A surface that mixes aromatic rings with amides and charges poses a chemical problem: a binder must cover the greasy parts without leaving polar groups buried and unpartnered. Here that surface belongs to an AA1-like domain-containing protein from Periconia, possibly a single domain of it, and the binder is a 66-residue miniprotein. Every structure and outcome below is predicted rather than measured.

Target: MQFLTLATLFAATAIASPLAARSTELVSTSDAVIVRNSDESVASISFTLSLDSTGETTGCTTGADANPDVNDPKFYYCDKKEYFFRYNEQVGYARFKLALVHQTSAFGGLQGNMTIGCNGPLPKVCSQVGKAEATLCSDDSCT

Starting binder: KKKIVKTLYFNPEIPGNIDEFINVIKKIAKKLKKGDDIEEILKKIRKLLKEAMKKGEPVEIQFYSD

Structure prediction before any mutation:
Amino acid sequence: MQFLTLATLFAATAIASPLAARSTELVSTSDAVIVRNSDESVASISFTLSLDSTGETTGCTTGADANPDVNDPKFYYCDKKEYFFRYNEQVGYARFKLALVHQTSAFGGLQGNMTIGCNGPLPKVCSQVGKAEATLCSDDSCT
Amino acid sequence: KKKIVKTLYFNPEIPGNIDEFINVIKKIAKKLKKGDDIEEILKKIRKLLKEAMKKGEPVEIQFYSD
Repeated sequence: MQFLTLATLFAATAIASPLAARSTELVSTSDAVIVRNSDESVASISFTLSLDSTGETTGCTTGADANPDVNDPKFYYCDKKEYFFRYNEQVGYARFKLALVHQTSAFGGLQGNMTIGCNGPLPKVCSQVGKAEATLCSDDSCT
Repeated sequence: KKKIVKTLYFNPEIPGNIDEFINVIKKIAKKLKKGDDIEEILKKIRKLLKEAMKKGEPVEIQFYSD
């Protein structure tokens, strides 16, 4: 039996120390809107992010005219700051791949990829129909 | 060829500081047996984290294996 006491700073305890478990959570995006510039580059991305297990939701947006650049990608916060996302790739005319992060500890969390598909009025506006789902994972298997 | 073995996130909106993050990076680099002298890399990472604090943007740091 291996003992690991994360609380030894405050109390001595005997704890069986299992191997670190991989964790996952299922998330969905809804009401996504991608606005494009006249050259069809992405100007902004917005959506609602939901955790399936808790029903917790948060709004997420780049902001208007942010012009997220896949060649110099950056993270954008959702309204709840433990959630953030990045625009990684356009994988089709109306299909956009995002990286999603749910930070669950001081320097780590769950991550995964989401592809959002949308409809018109194209080419300027691409509005999501239905929902898209992704699995976020504590390791890099979901990215 | 190379595989990601660890990903960390620095989030300006969640309590923590640059020194704590740098120490975590050092520990992971030591466990992965990455070079004896990583101080120049850590200086670059510290600059990146300072920029992240200034911009209010999260940053991703990834560790790769050979």

At the start, the binder's first strand lays Y9 against target F84 and V101, and its second sets P58 among target F75, Y77 and F84. Its first helix covers target F107. All replacements are in the binder, and each variant is built on and compared with the best design so far.

Q: What does L8F/Y9F/P12V do to the starting design?

A: The calculation strongly disfavors it, and the start is kept. Binder L8 and P12 only grazed the target, whereas Y9 hydrogen-bonded to target Q111. Phenylalanine lacks the hydroxyl for such a bond, but the variant has no reliable pose, so the cause stays open.

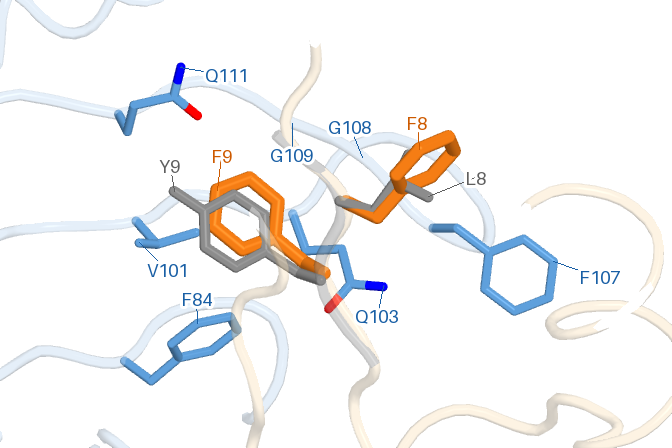
Y9F and L8F, laid onto the earlier pose near target F84, F107 and Q111, with old side chains gray, new ones orange and target residues blue. Only one of the repeated predictions is pictured each time, with dashes for its possible hydrogen bonds; some don't hold up in repeat predictions, and the text doesn't count them.

Q: How does Y9W/V24T fare?

A: The modelled interaction gets stronger, and this becomes the best design so far. In a shifted pose, binder W9 gives up the bond to target Q111 but keeps tyrosine's packing and its backbone bond to target F107, while also reaching F75 and G109. Binder position 24, in the first helix, eases away from F107. The broader ring plausibly covers more nonpolar surface, though neither replacement is tested alone.

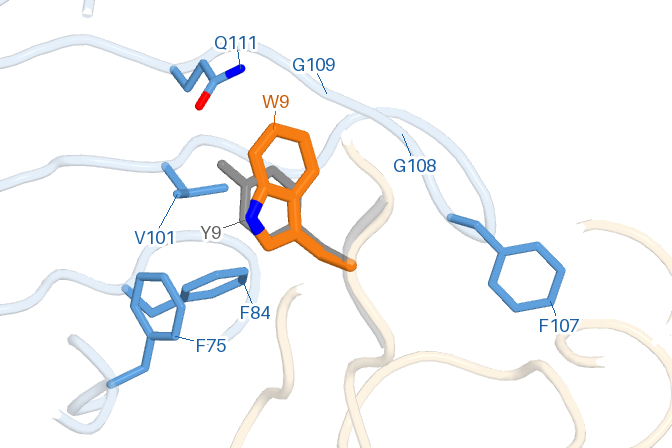
Y9W, with the old binder laid onto the new pose, near target F75, F84, V101 and F107.

Q: What comes of I4V/K30I?

A: The prediction is about level, and neither replacement is kept. The pose shifts, yet the shorter valine in the first strand still rests on target D140. Binder position 30, in the first helix, has no lasting contact in either form.

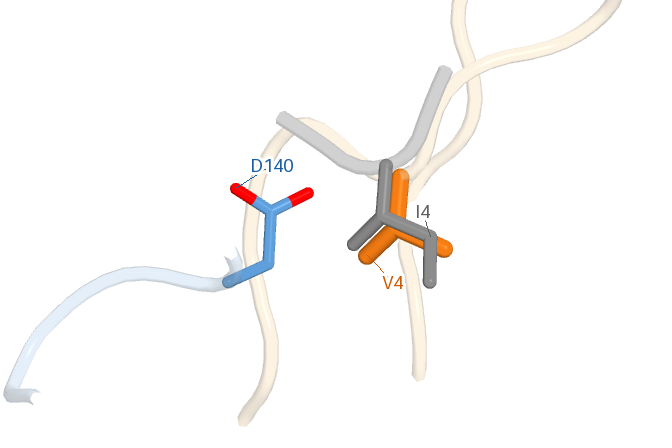
I4V beside target D140.

Q: What happens with P12E/E57M, both in loops?

A: It comes out far behind in the prediction and is dropped. Binder E12 gains a salt bridge to target K81 and contacts with Y77, while M57 still touches target K74 but cannot pair with its charge. The pose moves, binder W9 leaves target F75, and binder N11 and E13 lose hydrogen bonds to Y77. The new ion pair seems not to repay these losses.

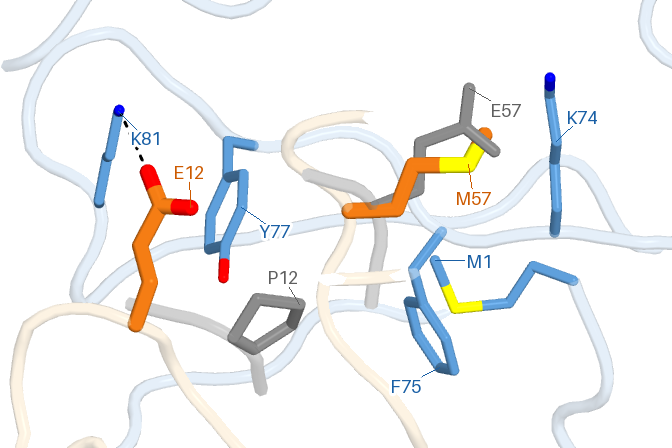
E57M and P12E near target K74, Y77 and K81.

Q: And N11D/L32V/K33L?

A: This variant is heavily disfavored by the calculation and discarded, with no trustworthy pose. Binder L32 and K33 had little or no contact, but N11, in the loop after the first strand, hydrogen-bonded to target Y77, Q103 and the backbone of K81. Aspartate cannot donate hydrogen bonds as the amide does, and it brings a charge near target E82, either of which could hurt.

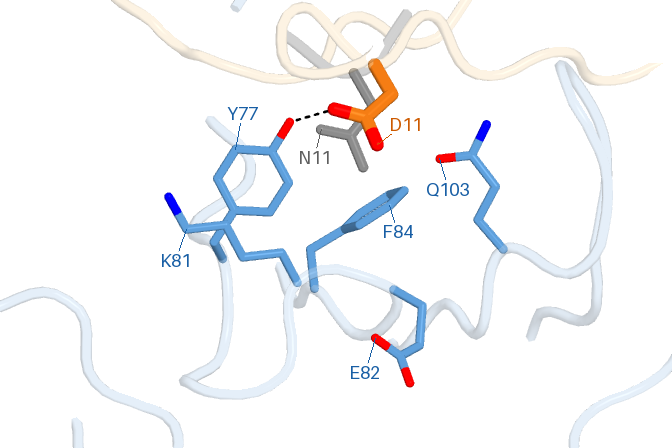
N11D near target Y77, K81, E82 and Q103.

Q: What is the effect of K26R/D37H/P58V?

A: It comes out ahead in the prediction and is carried forward. Binder positions 26 and 37 stay off the target, while V58 meets the same rings as proline did, target F75, Y77 and F84. Valine suits a strand better, which may help. The pose also shifts, bringing binder K34 onto target F10 and binder Y64 onto target T8, but no single replacement can be credited.

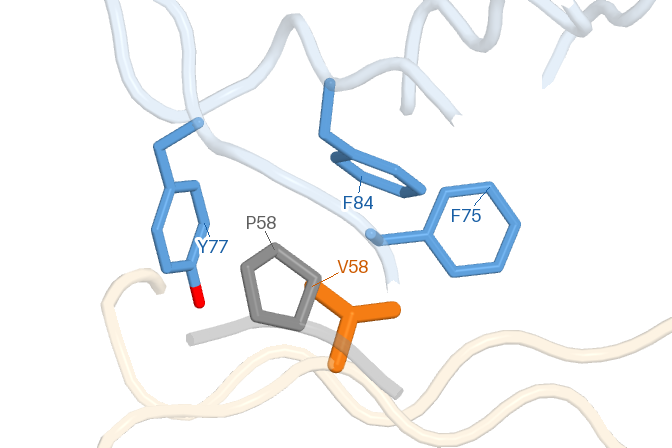
P58V among target F75, Y77 and F84.

Q: Does L32K/K44E change anything?

A: The modelled interaction is much the same, so the best design so far stands. Binder position 32, ending the first helix, loses a faint touch on target A11 and A12, and position 44 in the second helix has no contact with either charge. Binder T24 and Y64 lose some packing at no evident cost.

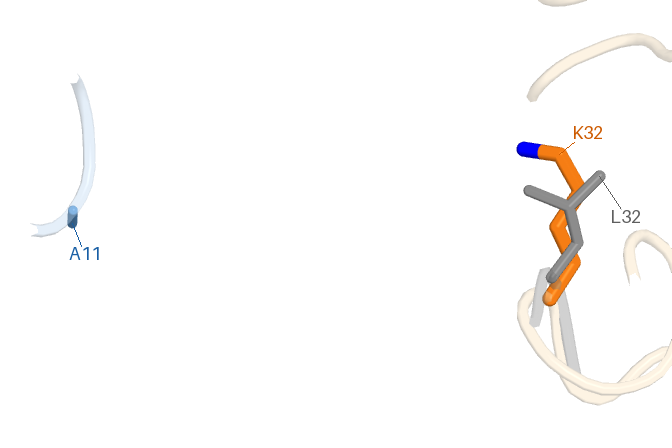
L32K near target A11.

Q: How does I4V/E13Y/K34L compare?

A: The calculation has no real preference, and the variant is set aside. Binder Y13 packs on target Y77 and K81 as glutamate did, without the backbone bond to Y77. Binder L34 stays on target F10 but loses lysine's hydrogen bonds to the target backbone. Binder V4 remains on target D140, to which binder T7 gains a hydrogen bond, so gains and losses may cancel.

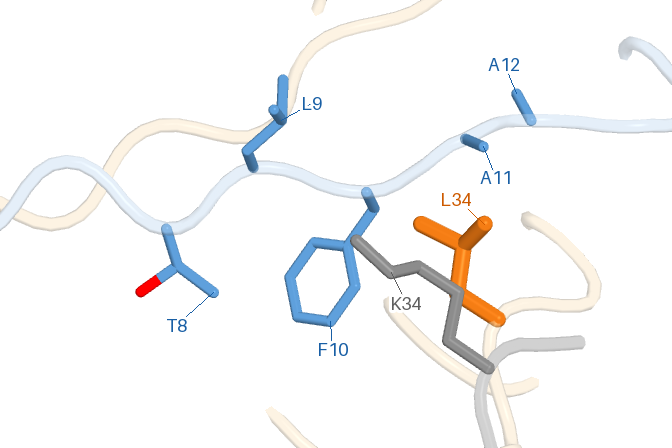
K34L beside target L9, F10 and A11.

Q: What follows from W9I/E60F/I61L, all in strands?

A: The modelled interaction gets much weaker, and the variant is dropped. Binder I9 keeps the backbone bond to target F107 but packs only on Q103, vacating the patch around F75, F84 and V101. Binder F60 reaches those residues but forfeits the salt bridge to target R86, and position 61 remains marginal. A ring supplied from the other strand appears not to make up for these losses.

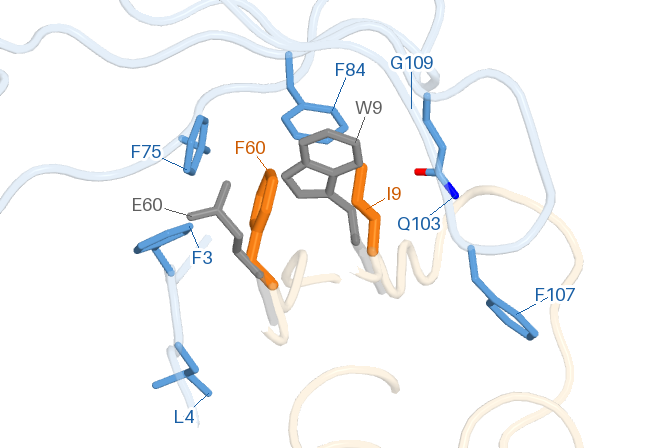
W9I and E60F near target F75, F84, Q103 and F107.

Q: Where does K1S/I4V/G56D land?

A: It is favored by the calculation and becomes the best design so far. Binder S1 makes no steady contact, V4 still meets target D140, and D56 only brushes target Y77. Binder T7 gains its hydrogen bond to D140, while E13 and Y64 lose contacts. That bond and I4V have already appeared without a net gain, so the contacts do not explain this result.

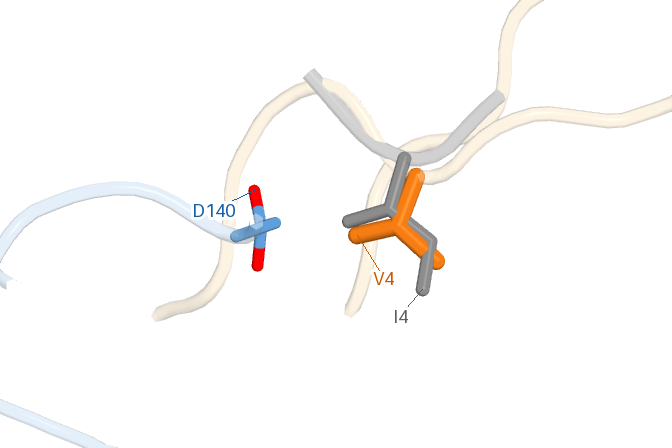
I4V next to target D140.

Q: What about E51D/V58S?

A: The prediction puts it far behind, and it is not kept. Binder position 51, in the second helix, is off the interface before and after. Binder S58 hydrogen-bonds to target Y77 but gives up valine's packing on F75, Y77 and F84, and binder T7 and F63 lose contacts too. A small polar side chain probably leaves these rings poorly covered.

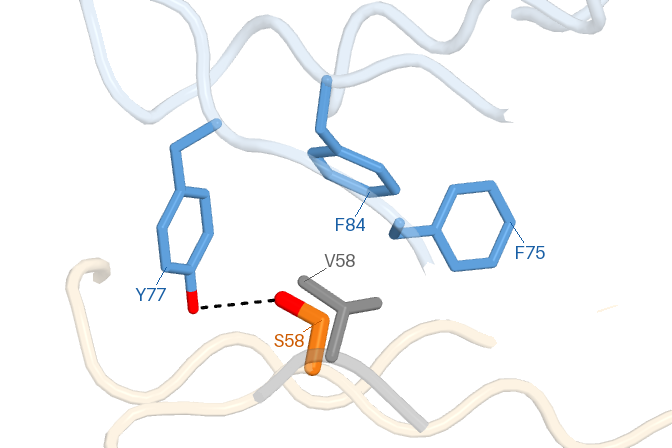
V58S among target F75, Y77 and F84.

Q: How does N11V/D56S/Q62M turn out?

A: The modelled interaction gets weaker, so it is discarded. Binder V11 packs on target Y77, F84 and Q103 but makes none of asparagine's hydrogen bonds. Binder S56 gains a backbone bond to Y77, while M62 loses the strand pairing that Q62 had with target T8. As with N11D, losing the amide is a plausible cause, though the lost pairing may share the blame.

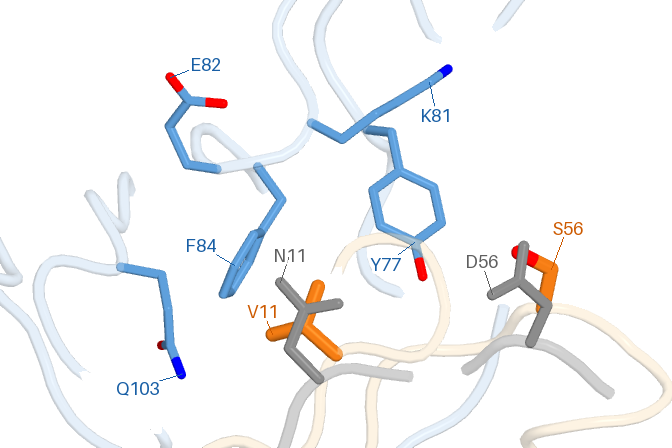
N11V and D56S near target Y77, K81, F84 and Q103.

Q: What results from L8E/F21Y/I41M?

A: It is strongly disfavored by the calculation and left behind. Binder E8 and Y21 both pack on target F107, binder E20 leaves it, and position 41 still only skims target T8. Placing a charge and a hydroxyl against that ring may be costly, or may disturb the binder's core; the contacts alone do not settle it.

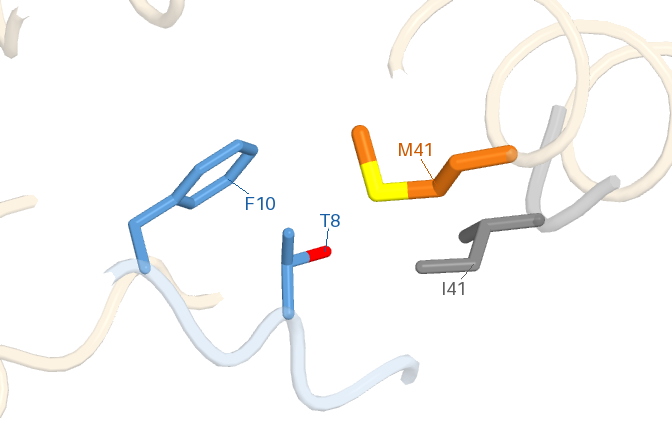
I41M near target T8 and F10.

Q: What does F10V/E13I/E60V do?

A: It falls far behind in the prediction, finds no dependable pose and is dropped. Binder F10 scarcely met target F107, and E13 lay on target Y77 and K81. Binder E60 did more, packing on target T5 and F75, pairing backbones with L6 and forming the salt bridge to R86. Valine cannot make that bridge, which is one possible cause.

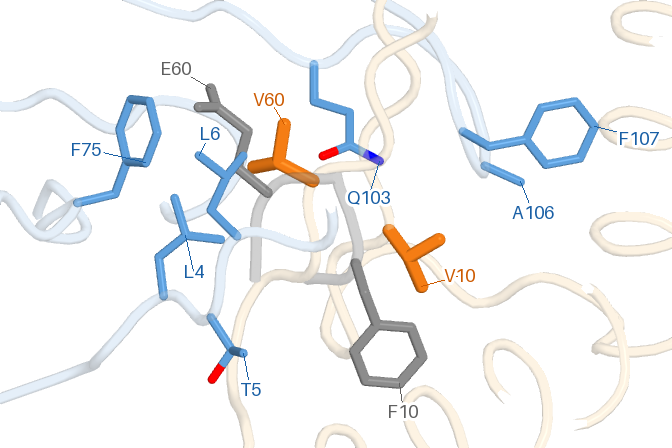
E60V and F10V near target T5, L6, F75 and F107.

Q: How does W9R/F21W/K33M fare?

A: The calculation disfavors it sharply, with no credible pose, and it is not adopted. Binder K33 hardly touched target T13, but W9 covered the patch at target F75, F84 and V101, and F21 lay on target F107. Arginine would bring charge to a greasy surface, and tryptophan might crowd position 21, though neither idea can be checked here.

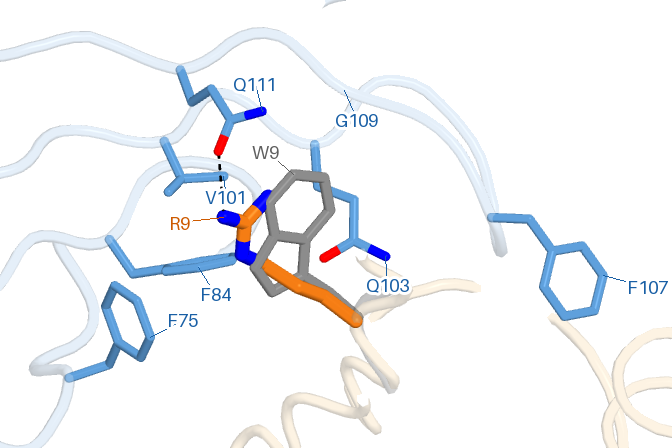
W9R near target F75, F84, V101 and F107.

Q: What happens with K33G/V58I?

A: The modelled interaction is essentially unchanged, and the best design so far stays. Binder G33 loses a slight touch on the target, I58 packs on the same rings as valine, and D56 gains a hydrogen bond to target Y77. Position 58 seems to accept either branched nonpolar side chain.

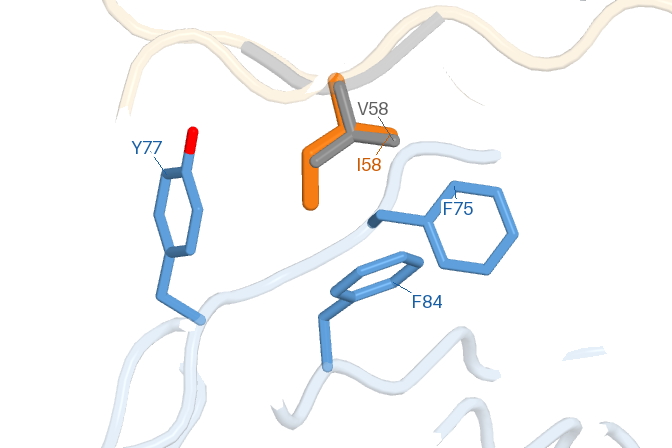
V58I among target F75, Y77 and F84.

Q: And K6A/A52G?

A: The prediction comes out about even, and the pair is not kept. Binder position 6 only grazes target D140 as lysine or alanine, suggesting that its charge contributes little. Position 52, in the second helix, stays clear of the target, while binder F10 settles onto target F107.

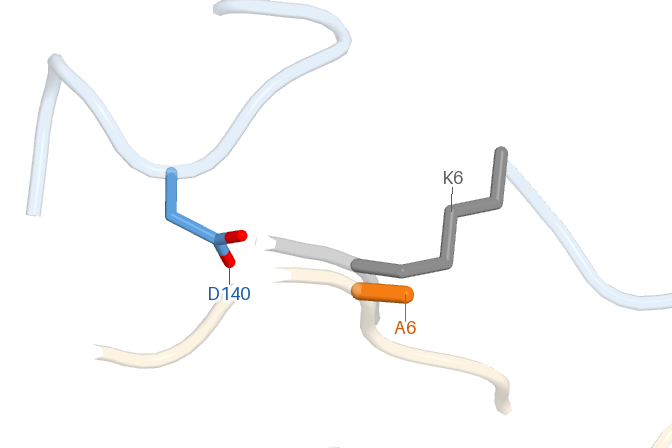
K6A near target D140.

The best design overall combines Y9W/V24T, K26R/D37H/P58V and K1S/I4V/G56D. It comes out far ahead of the start in the prediction, with a confidently modelled interface.

Final binder: SKKVVKTLWFNPEIPGNIDEFINTIRKIAKKLKKGDHIEEILKKIRKLLKEAMKKDEVVEIQFYSD

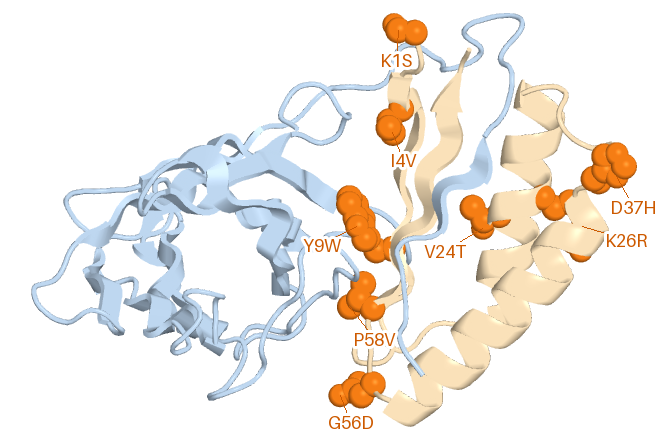
The final complex, with the target pale blue, the binder pale orange and side chains that differ from the start as orange spheres.

For this target, the predictions favor a large aromatic at binder position 9, tryptophan in the best design, spread over target F75, F84 and V101. They favor valine or isoleucine at binder position 58, against target F75, Y77 and F84. Beside this nonpolar center they favor asparagine at binder position 11, bonding to target Y77, K81 and Q103, and glutamate at 60, paired with target R86. The best design also keeps F21 on target F107 and pairs its second strand with the backbone of target L6, T8 and F10, while its helices pack on target L6 and F10.

The predictions argue against a smaller or charged residue at binder position 9, a small polar one at 58, new polar groups against target F107, and giving up the amide at 11 or the charge at 57 or 60. Since replacements always came in groups, each of these preferences remains an inference.